Student: How does a binder grip a site where exposed hydrophobic side chains sit among charges, across a helix and a neighbouring strand? The target is a polymerase nucleotidyl transferase domain-containing protein from Geomicrobium sp. JCM 19037.

Target: MDDQIDDYLDRLATTLQSLLKKQLTGVYLSGSLVMDDWIPTNSDVDVMCIVDRPLKDSVKLKLVDQLAEERLVPPGLGLELVFVLEDEVLKPHSLPSYEYVLTFQRDIGVKVKEEGMDEGLLMDFTICYQSGKTLIGKPIEEVFGVVPNHG

Starting nanobody: QVQLVESGGGSVQAGGSLRLSCAASGSIGGILIMGWYRQAPGKQRELVAAIEGDTVKVYADFVKGRFTISRDNAKNTVYLQMNSLKPEDTAVYYCKALISSSDYPGWYRFYWGQGTQVTVSS

A model of the two together, with the target as the first chain:
Amino acid sequence: MDDQIDDYLDRLATTLQSLLKKQLTGVYLSGSLVMDDWIPTNSDVDVMCIVDRPLKDSVKLKLVDQLAEERLVPPGLGLELVFVLEDEVLKPHSLPSYEYVLTFQRDIGVKVKEEGMDEGLLMDFTICYQSGKTLIGKPIEEVFGVVPNHG
Amino acid sequence: QVQLVESGGGSVQAGGSLRLSCAASGSIGGILIMGWYRQAPGKQRELVAAIEGDTVKVYADFVKGRFTISRDNAKNTVYLQMNSLKPEDTAVYYCKALISSSDYPGWYRFYWGQGTQVTVSS
Repeated sequence: MDDQIDDYLDRLATTLQSLLKKQLTGVYLSGSLVMDDWIPTNSDVDVMCIVDRPLKDSVKLKLVDQLAEERLVPPGLGLELVFVLEDEVLKPHSLPSYEYVLTFQRDIGVKVKEEGMDEGLLMDFTICYQSGKTLIGKPIEEVFGVVPNHG
Repeated sequence: QVQLVESGGGSVQAGGSLRLSCAASGSIGGILIMGWYRQAPGKQRELVAAIEGDTVKVYADFVKGRFTISRDNAKNTVYLQMNSLKPEDTAVYYCKALISSSDYPGWYRFYWGQGTQVTVSS
């Protein structure tokens, strides 16, 4: 992994730890960086942040402010950062919930999604479980659940 | 192009009041968050209050009910009513807003005003 990407990920994880403190369960790298598909001109950095309780509005504001490109420039096209509760990743179901999504696109801005549901999160959980990298916090195997197959 | 312009700063005696205004203008597609920050000499810039739509998101602890943030969405303007002012409130007050240009709907960037001085004499 590129030294510039490693430095960015370290700063990102440190910033998240500082803002979230005890509610932070862990920060996990996913997407093309862990699947060896990353292309600097075409790829985002994909990160999942697991928390033990819903984010306060004041924390959401600080997240947008502290992660803005004026403070922390992501490599590639930008950053997709998804916040999910522990229970959603430990006991995944067909339509998981997220608490917050920040999508930063370099030189364009940030897109913000308040809490909602997204069946696409199941694929994200699967990729993270199979190939993810822990940036800070608990190991993936302690956080991400595997639902037994009964069929 | 998007601009933020503050007004309403000035000098008052301790215990007095001021009302700051900040208007956003230009090619505005949407405004997600508007807020106020302040920076006293030799200090780091700190959040005072922020509002999203009609909902106040945060007041800093030092506000202690003395300041009220409000917003006129039709005018793209945010206000900070400052009452019971103290000498330690002396600072440059900056407007900050998360705004999408009409060229990039749904994509927001932060914009800053130039700042307005507030001076509170004992």

Tutor: It has to cover the greasy patches while accommodating the charges. All structures and outcomes here are computed predictions, not measurements. Numbering runs sequentially along each chain, without an antibody scheme.

Student: In the binder's CDR3, Tyr104 rests on target Ile108, and Tyr108 makes a backbone hydrogen bond with target Val110. Suppose Y104Q/Y108L were present. Would binding be poorer?

Tutor: Yes, it is predicted to be poorer. The backbone bond survives, but Gln104 only grazes target Ile108, so lost aromatic packing may contribute.

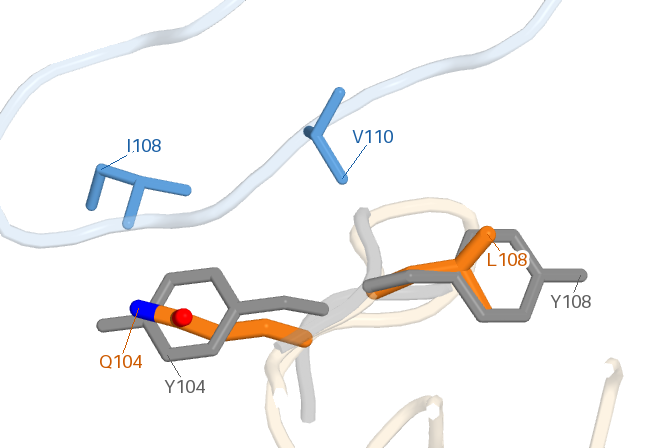
Y104Q/Y108L near target Ile108 and Val110, with old side chains gray, new ones orange and target residues blue. Dashes in these pictures mark polar contacts in a single prediction; the text goes by what most predictions agree on, which may be fewer bonds.

Student: In CDR2, Glu52 lies near target Glu114, and Lys57 forms a salt bridge with target Asp57. True or false: E52Q/K57G would outperform the start.

Tutor: True, as modelled, and it becomes the working design. The bridge goes, but binder Tyr37, Val56 and Val58 gain contacts with target Asp65, Asp57 and Leu61, respectively. Removing charge repulsion may help, though neither swap is isolated.

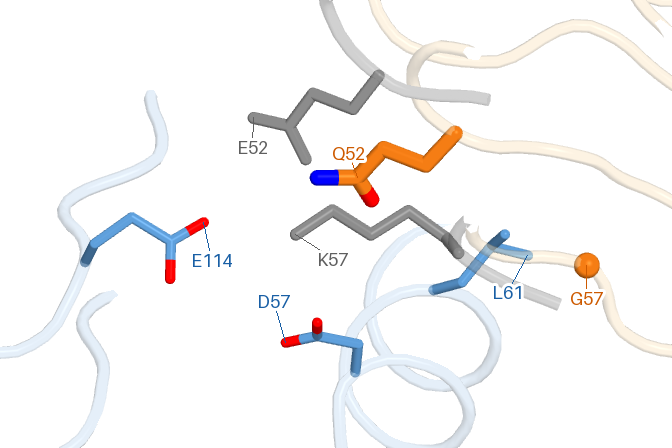
E52Q/K57G near target Asp57, Leu61 and Glu114.

Student: CDR1's Leu32 grazes target Val112, and CDR2's Ala50 sits against target Leu61. Does L32F/A50W improve, impair or maintain binding?

Tutor: It likely impairs it greatly. Trp50 still meets target Leu61, but binder Val56 and Val58 lose contacts, suggesting that bulk displaces CDR2.

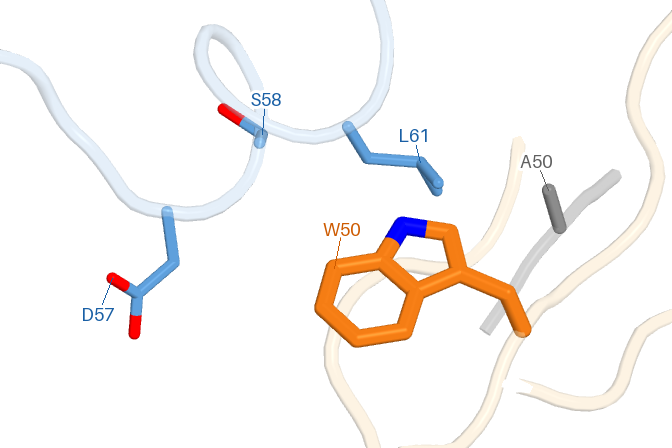
A50W near target Asp57, Ser58 and Leu61.

Student: What consequence does A50T alone have at that Leu61 contact?

Tutor: Predicted binding weakens. Thr50 has no steady contact, and the same valine contacts vanish. Even a small branched, polar side chain seems to fit poorly.

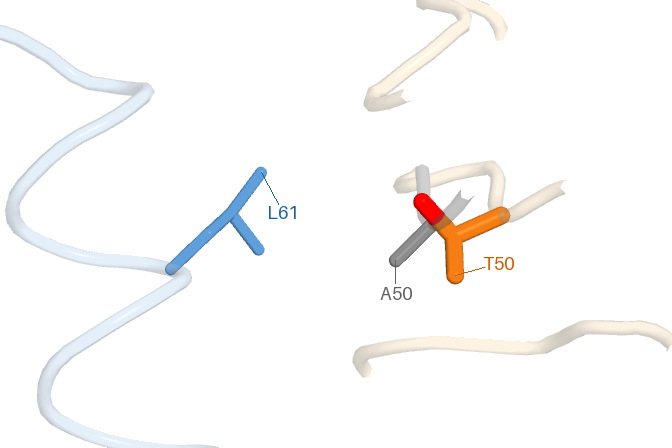
A50T beside target Leu61.

Student: Binder Trp107 spreads over target Thr103, Gln105 and Ile108 through Lys111, beside Tyr108's backbone bond. Does W107D/Y108E improve on the working design?

Tutor: No, predicted binding declines sharply, with no reliable pose. Trading aromatics for acids probably removes a broad packing surface and makes burial costly.

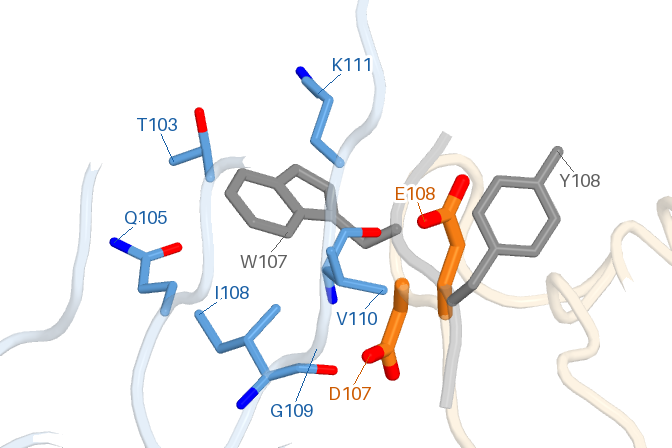
W107D/Y108E laid onto the earlier pose, near target Thr103, Gln105 and Ile108 through Lys111.

Student: CDR3's Lys96 pairs with target Asp65 and Glu70 but lies near target Arg71. Would K96G make a poorer binder?

Tutor: No, it is predicted to be about as good. Gly96 has no steady contact; perhaps relieved repulsion offsets the lost salt bridges.

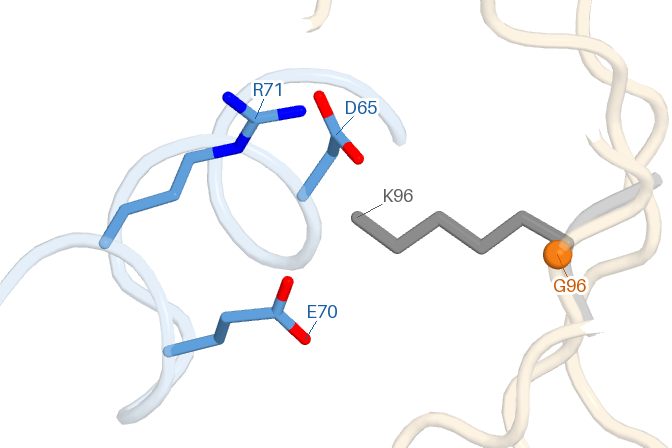
K96G near target Asp65, Glu70 and Arg71.

Student: CDR2's Val56 leans on target Asp57. True or false: V56Q would outperform the working design.

Tutor: False, the two are expected to tie. Gln56 loses that contact, which suggests it contributes little.

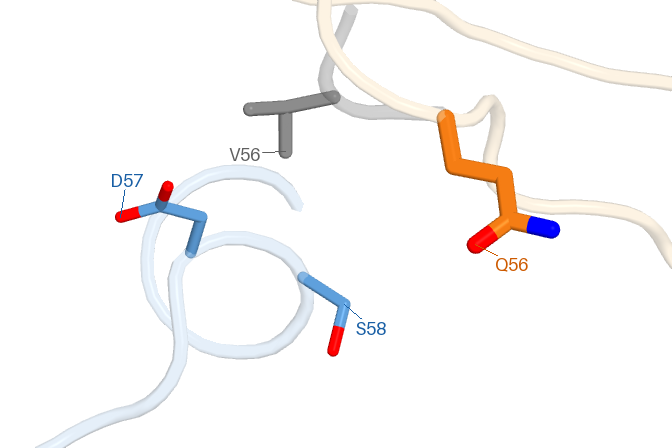
V56Q near target Asp57 and Ser58.

Student: CDR3's Leu98 packs against target Val110, the backbone partner of binder Tyr108. What is your estimate for L98R/Y108V?

Tutor: It likely impairs binding severely, and no dependable pose emerges. Putting charge into a hydrophobic contact could be responsible, though the valine may contribute.

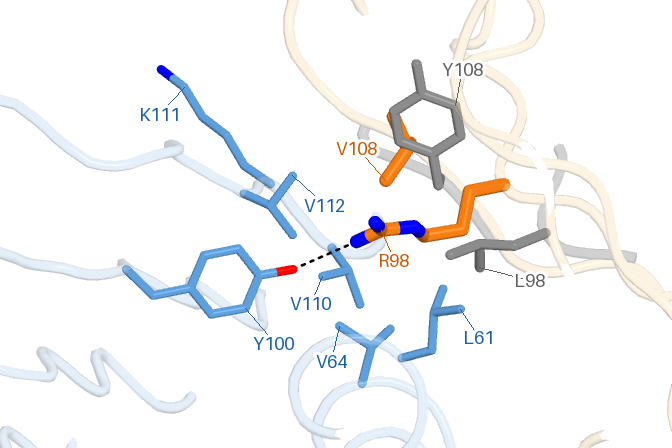
L98R/Y108V near target Leu61, Val64 and Val110.

Student: Back at binder Ala50, against target Leu61, what does A50R do?

Tutor: Predicted binding becomes far weaker, and the binder's placement is uncertain. As with threonine and tryptophan, space seems to be the limit.

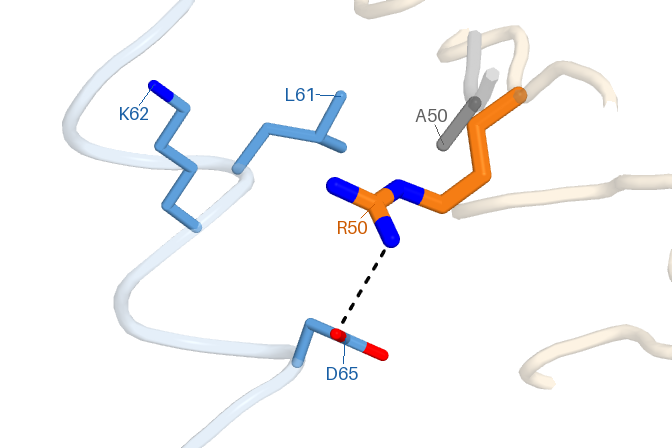
A50R near target Leu61, Lys62 and Asp65.

Student: CDR1's Ile33 touches target Leu61 and Val64, while binder Leu98 meets target Val110. Is I33P/L98F an improvement?

Tutor: No, modelled binding declines. Pro33 keeps only Leu61, and Phe98 shifts from Val110 to Val64. The original aliphatic pair may fill this patch better.

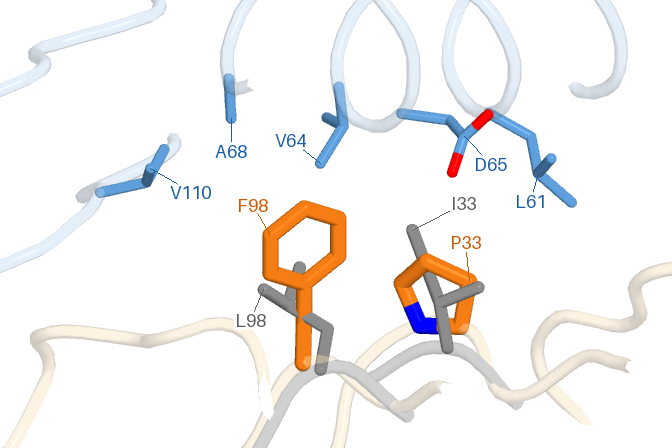
I33P/L98F near target Leu61, Val64 and Val110.

Student: Binder Val58 contacts target Ser58, Leu61 and Lys62, and CDR3's Gly106 brushes target Val110 and Lys111. Suppose V58L/G106P were present. Would binding suffer?

Tutor: Yes, in the prediction. Pro106 settles against Lys111, but Leu58 keeps only Lys62. Leucine's shape or proline's stiffness could be the cause.

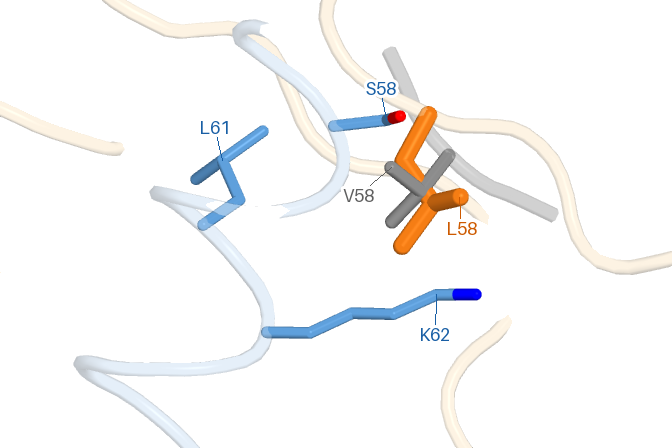
V58L near target Ser58, Leu61 and Lys62.

Student: L32W/W107Q alters the binder's light touch on target Val112 and its broad strand contact. True or false: it would outperform the working design.

Tutor: False, it is predicted to underperform badly, without a credible pose. Both designs lacking Trp107 behave this way, suggesting an anchor, although each carries a second swap.

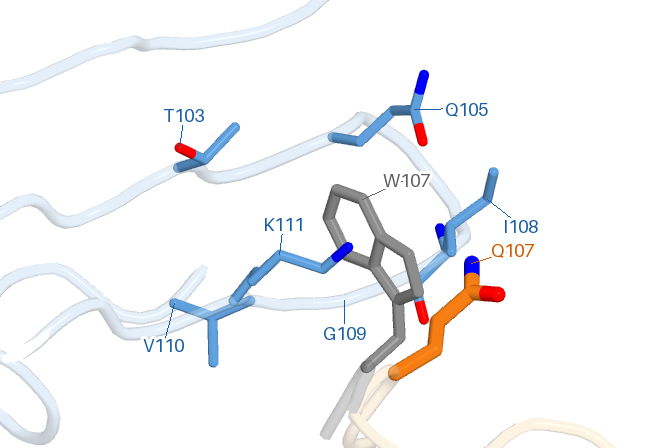
W107Q laid onto the earlier pose, near target Thr103, Gln105 and Ile108 through Lys111.

Student: CDR3's Phe110 covers target Val64, Asp65, Ala68 and Glu70, while binder Leu32 skims target Val112. Does L32I/F110L improve, impair or maintain binding?

Tutor: It likely maintains it. Ile32 has no steady contact and Leu110 just reaches Ala68, but new hydrogen bonds from binder Lys96 and Arg109 to the target backbone may compensate.

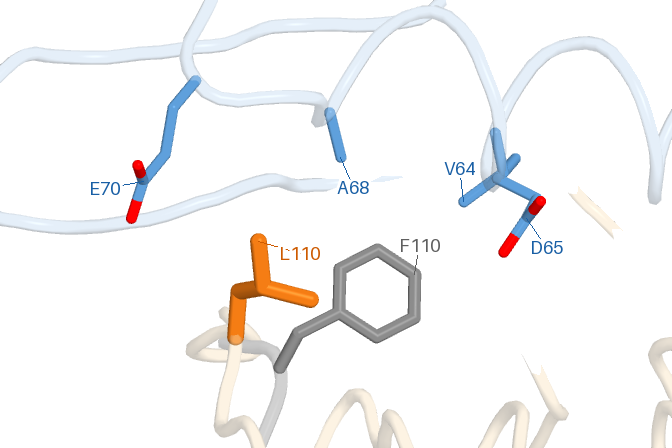
F110L near target Val64, Asp65, Ala68 and Glu70.

Student: What follows from V58I/Y108A, where valine meets target Ser58, Leu61 and Lys62, and tyrosine's backbone bonds to target Val110?

Tutor: Predicted binding strengthens, making this the working design. Ile58 keeps those helix contacts, and Ala108 keeps the bond, which needs no ring. Isoleucine may fill more space while retaining valine's branching, but either swap could explain the gain.

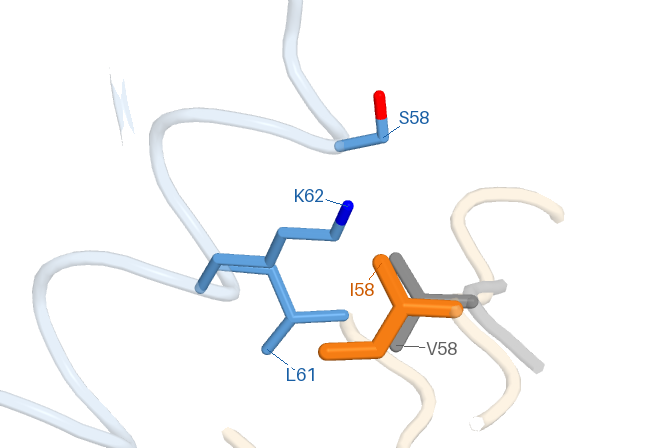
V58I near target Ser58, Leu61 and Lys62.

Student: Binder Gly57 lightly brushes target Ser58 and Leu61. Does G57K improve on the working design?

Tutor: Yes, computed binding improves, and the swap is carried forward. The restored lysine only brushes the same residues, without its original salt bridge, so the contacts don't explain why.

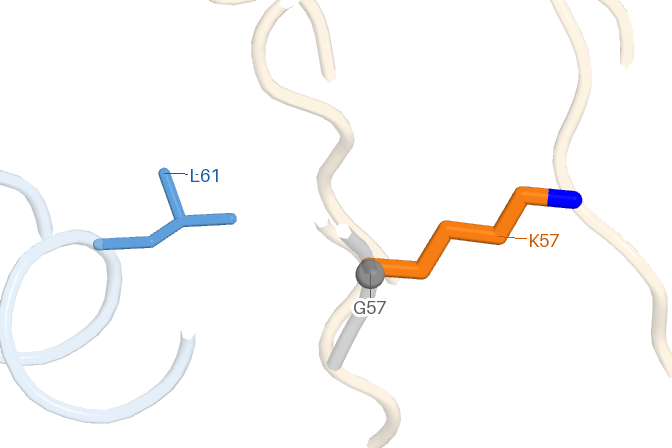
G57K beside target Leu61.

Student: Binder Tyr104 rests on target Ile108, and binder Ala108 bonds to target Val110. Would Y104E/A108L make a poorer binder?

Tutor: Yes, a poorer one is predicted. The backbone bond persists, but Glu104 loses contact. Tyrosine's packing may matter, although both designs replacing it also introduce Leu108.

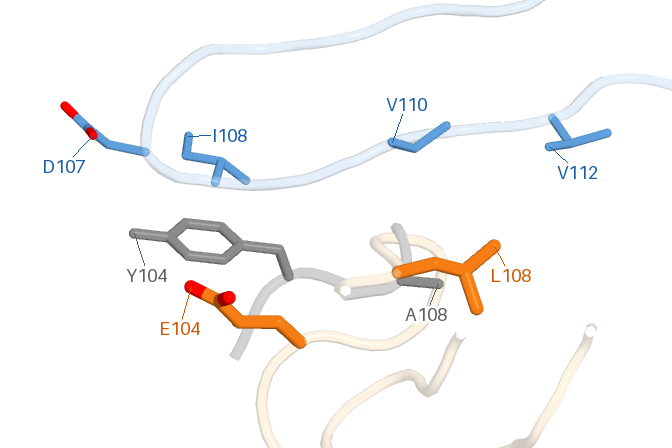
Y104E/A108L near target Asp107, Ile108 and Val110.

Student: CDR3's Arg109 hydrogen-bonds to the backbone of target Asp107 and Ile108, and packs against the latter. True or false: R109F would do better.

Tutor: False, it is expected to underperform. Phe109 lies against target Ile108 and Gly109, but its ring cannot supply those bonds, a plausible cost. Binder Tyr104 also loses its packing.

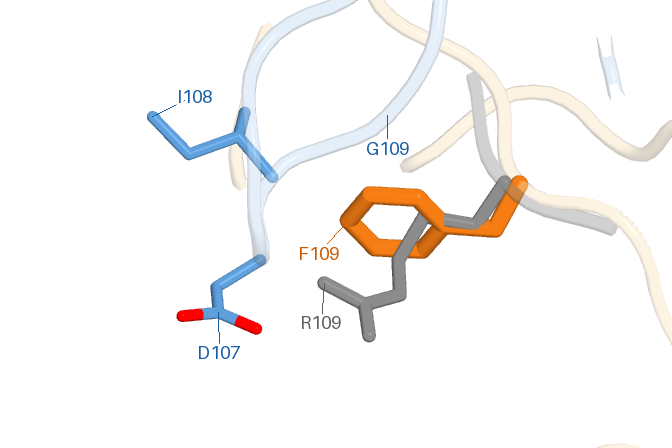
R109F near target Asp107, Ile108 and Gly109.

Student: Binder Leu98 meets target Val110, and binder Phe110 now rests on target Ala68. How would you estimate L98E/F110G?

Tutor: It likely impairs binding greatly. Glu98 scarcely reaches Val110, Gly110 loses contact, and binder Lys96 loses its bridge to target Asp65. Charge at position 98 again looks unsuitable, though glycine may also loosen the loop.

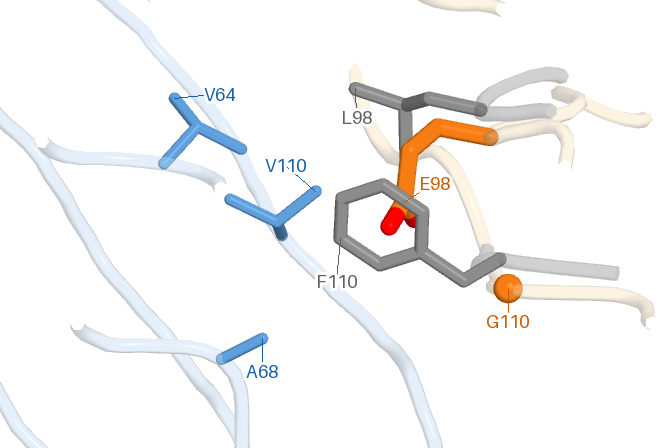
L98E/F110G near target Val64, Ala68 and Val110.

Student: Which design is best overall?

Tutor: The one carrying E52Q/V58I/Y108A, with Lys57 restored. It has a confidently modelled interface and is predicted to bind far better than the start.

Its sequence: QVQLVESGGGSVQAGGSLRLSCAASGSIGGILIMGWYRQAPGKQRELVAAIQGDTVKIYADFVKGRFTISRDNAKNTVYLQMNSLKPEDTAVYYCKALISSSDYPGWARFYWGQGTQVTVSS

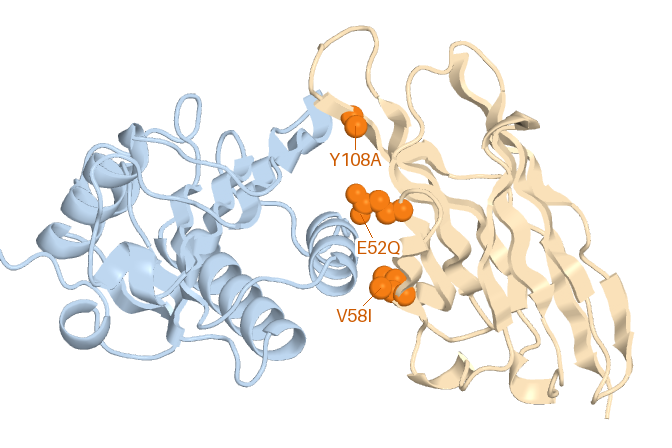
The final complex, with the target pale blue, the binder pale orange and side chains differing from the start as orange spheres.

Student: So what does this target want from a binder?

Tutor: Along the target's strand, the predictions favor a CDR3 with broad aromatic packing from Trp107, support from Tyr104, hydrophobic Leu98 and hydrogen bonds from Arg109. Binder position 108 works through its backbone, so alanine suffices.

Around target Leu61 on the helix, they favor a binder with small Ala50, neutral Gln52 and branched Ile33 and Ile58, plus lysine over glycine at 57. Binder Tyr37 and Lys96 meet target Asp65, though positions 56, 96 and 110 each tolerate a swap.

They argue against enlarging Ala50 or trading Arg109's hydrogen bonds for a ring. With less certainty, because those swaps come paired, they also disfavor removing Trp107 or putting either charge at binder position 98.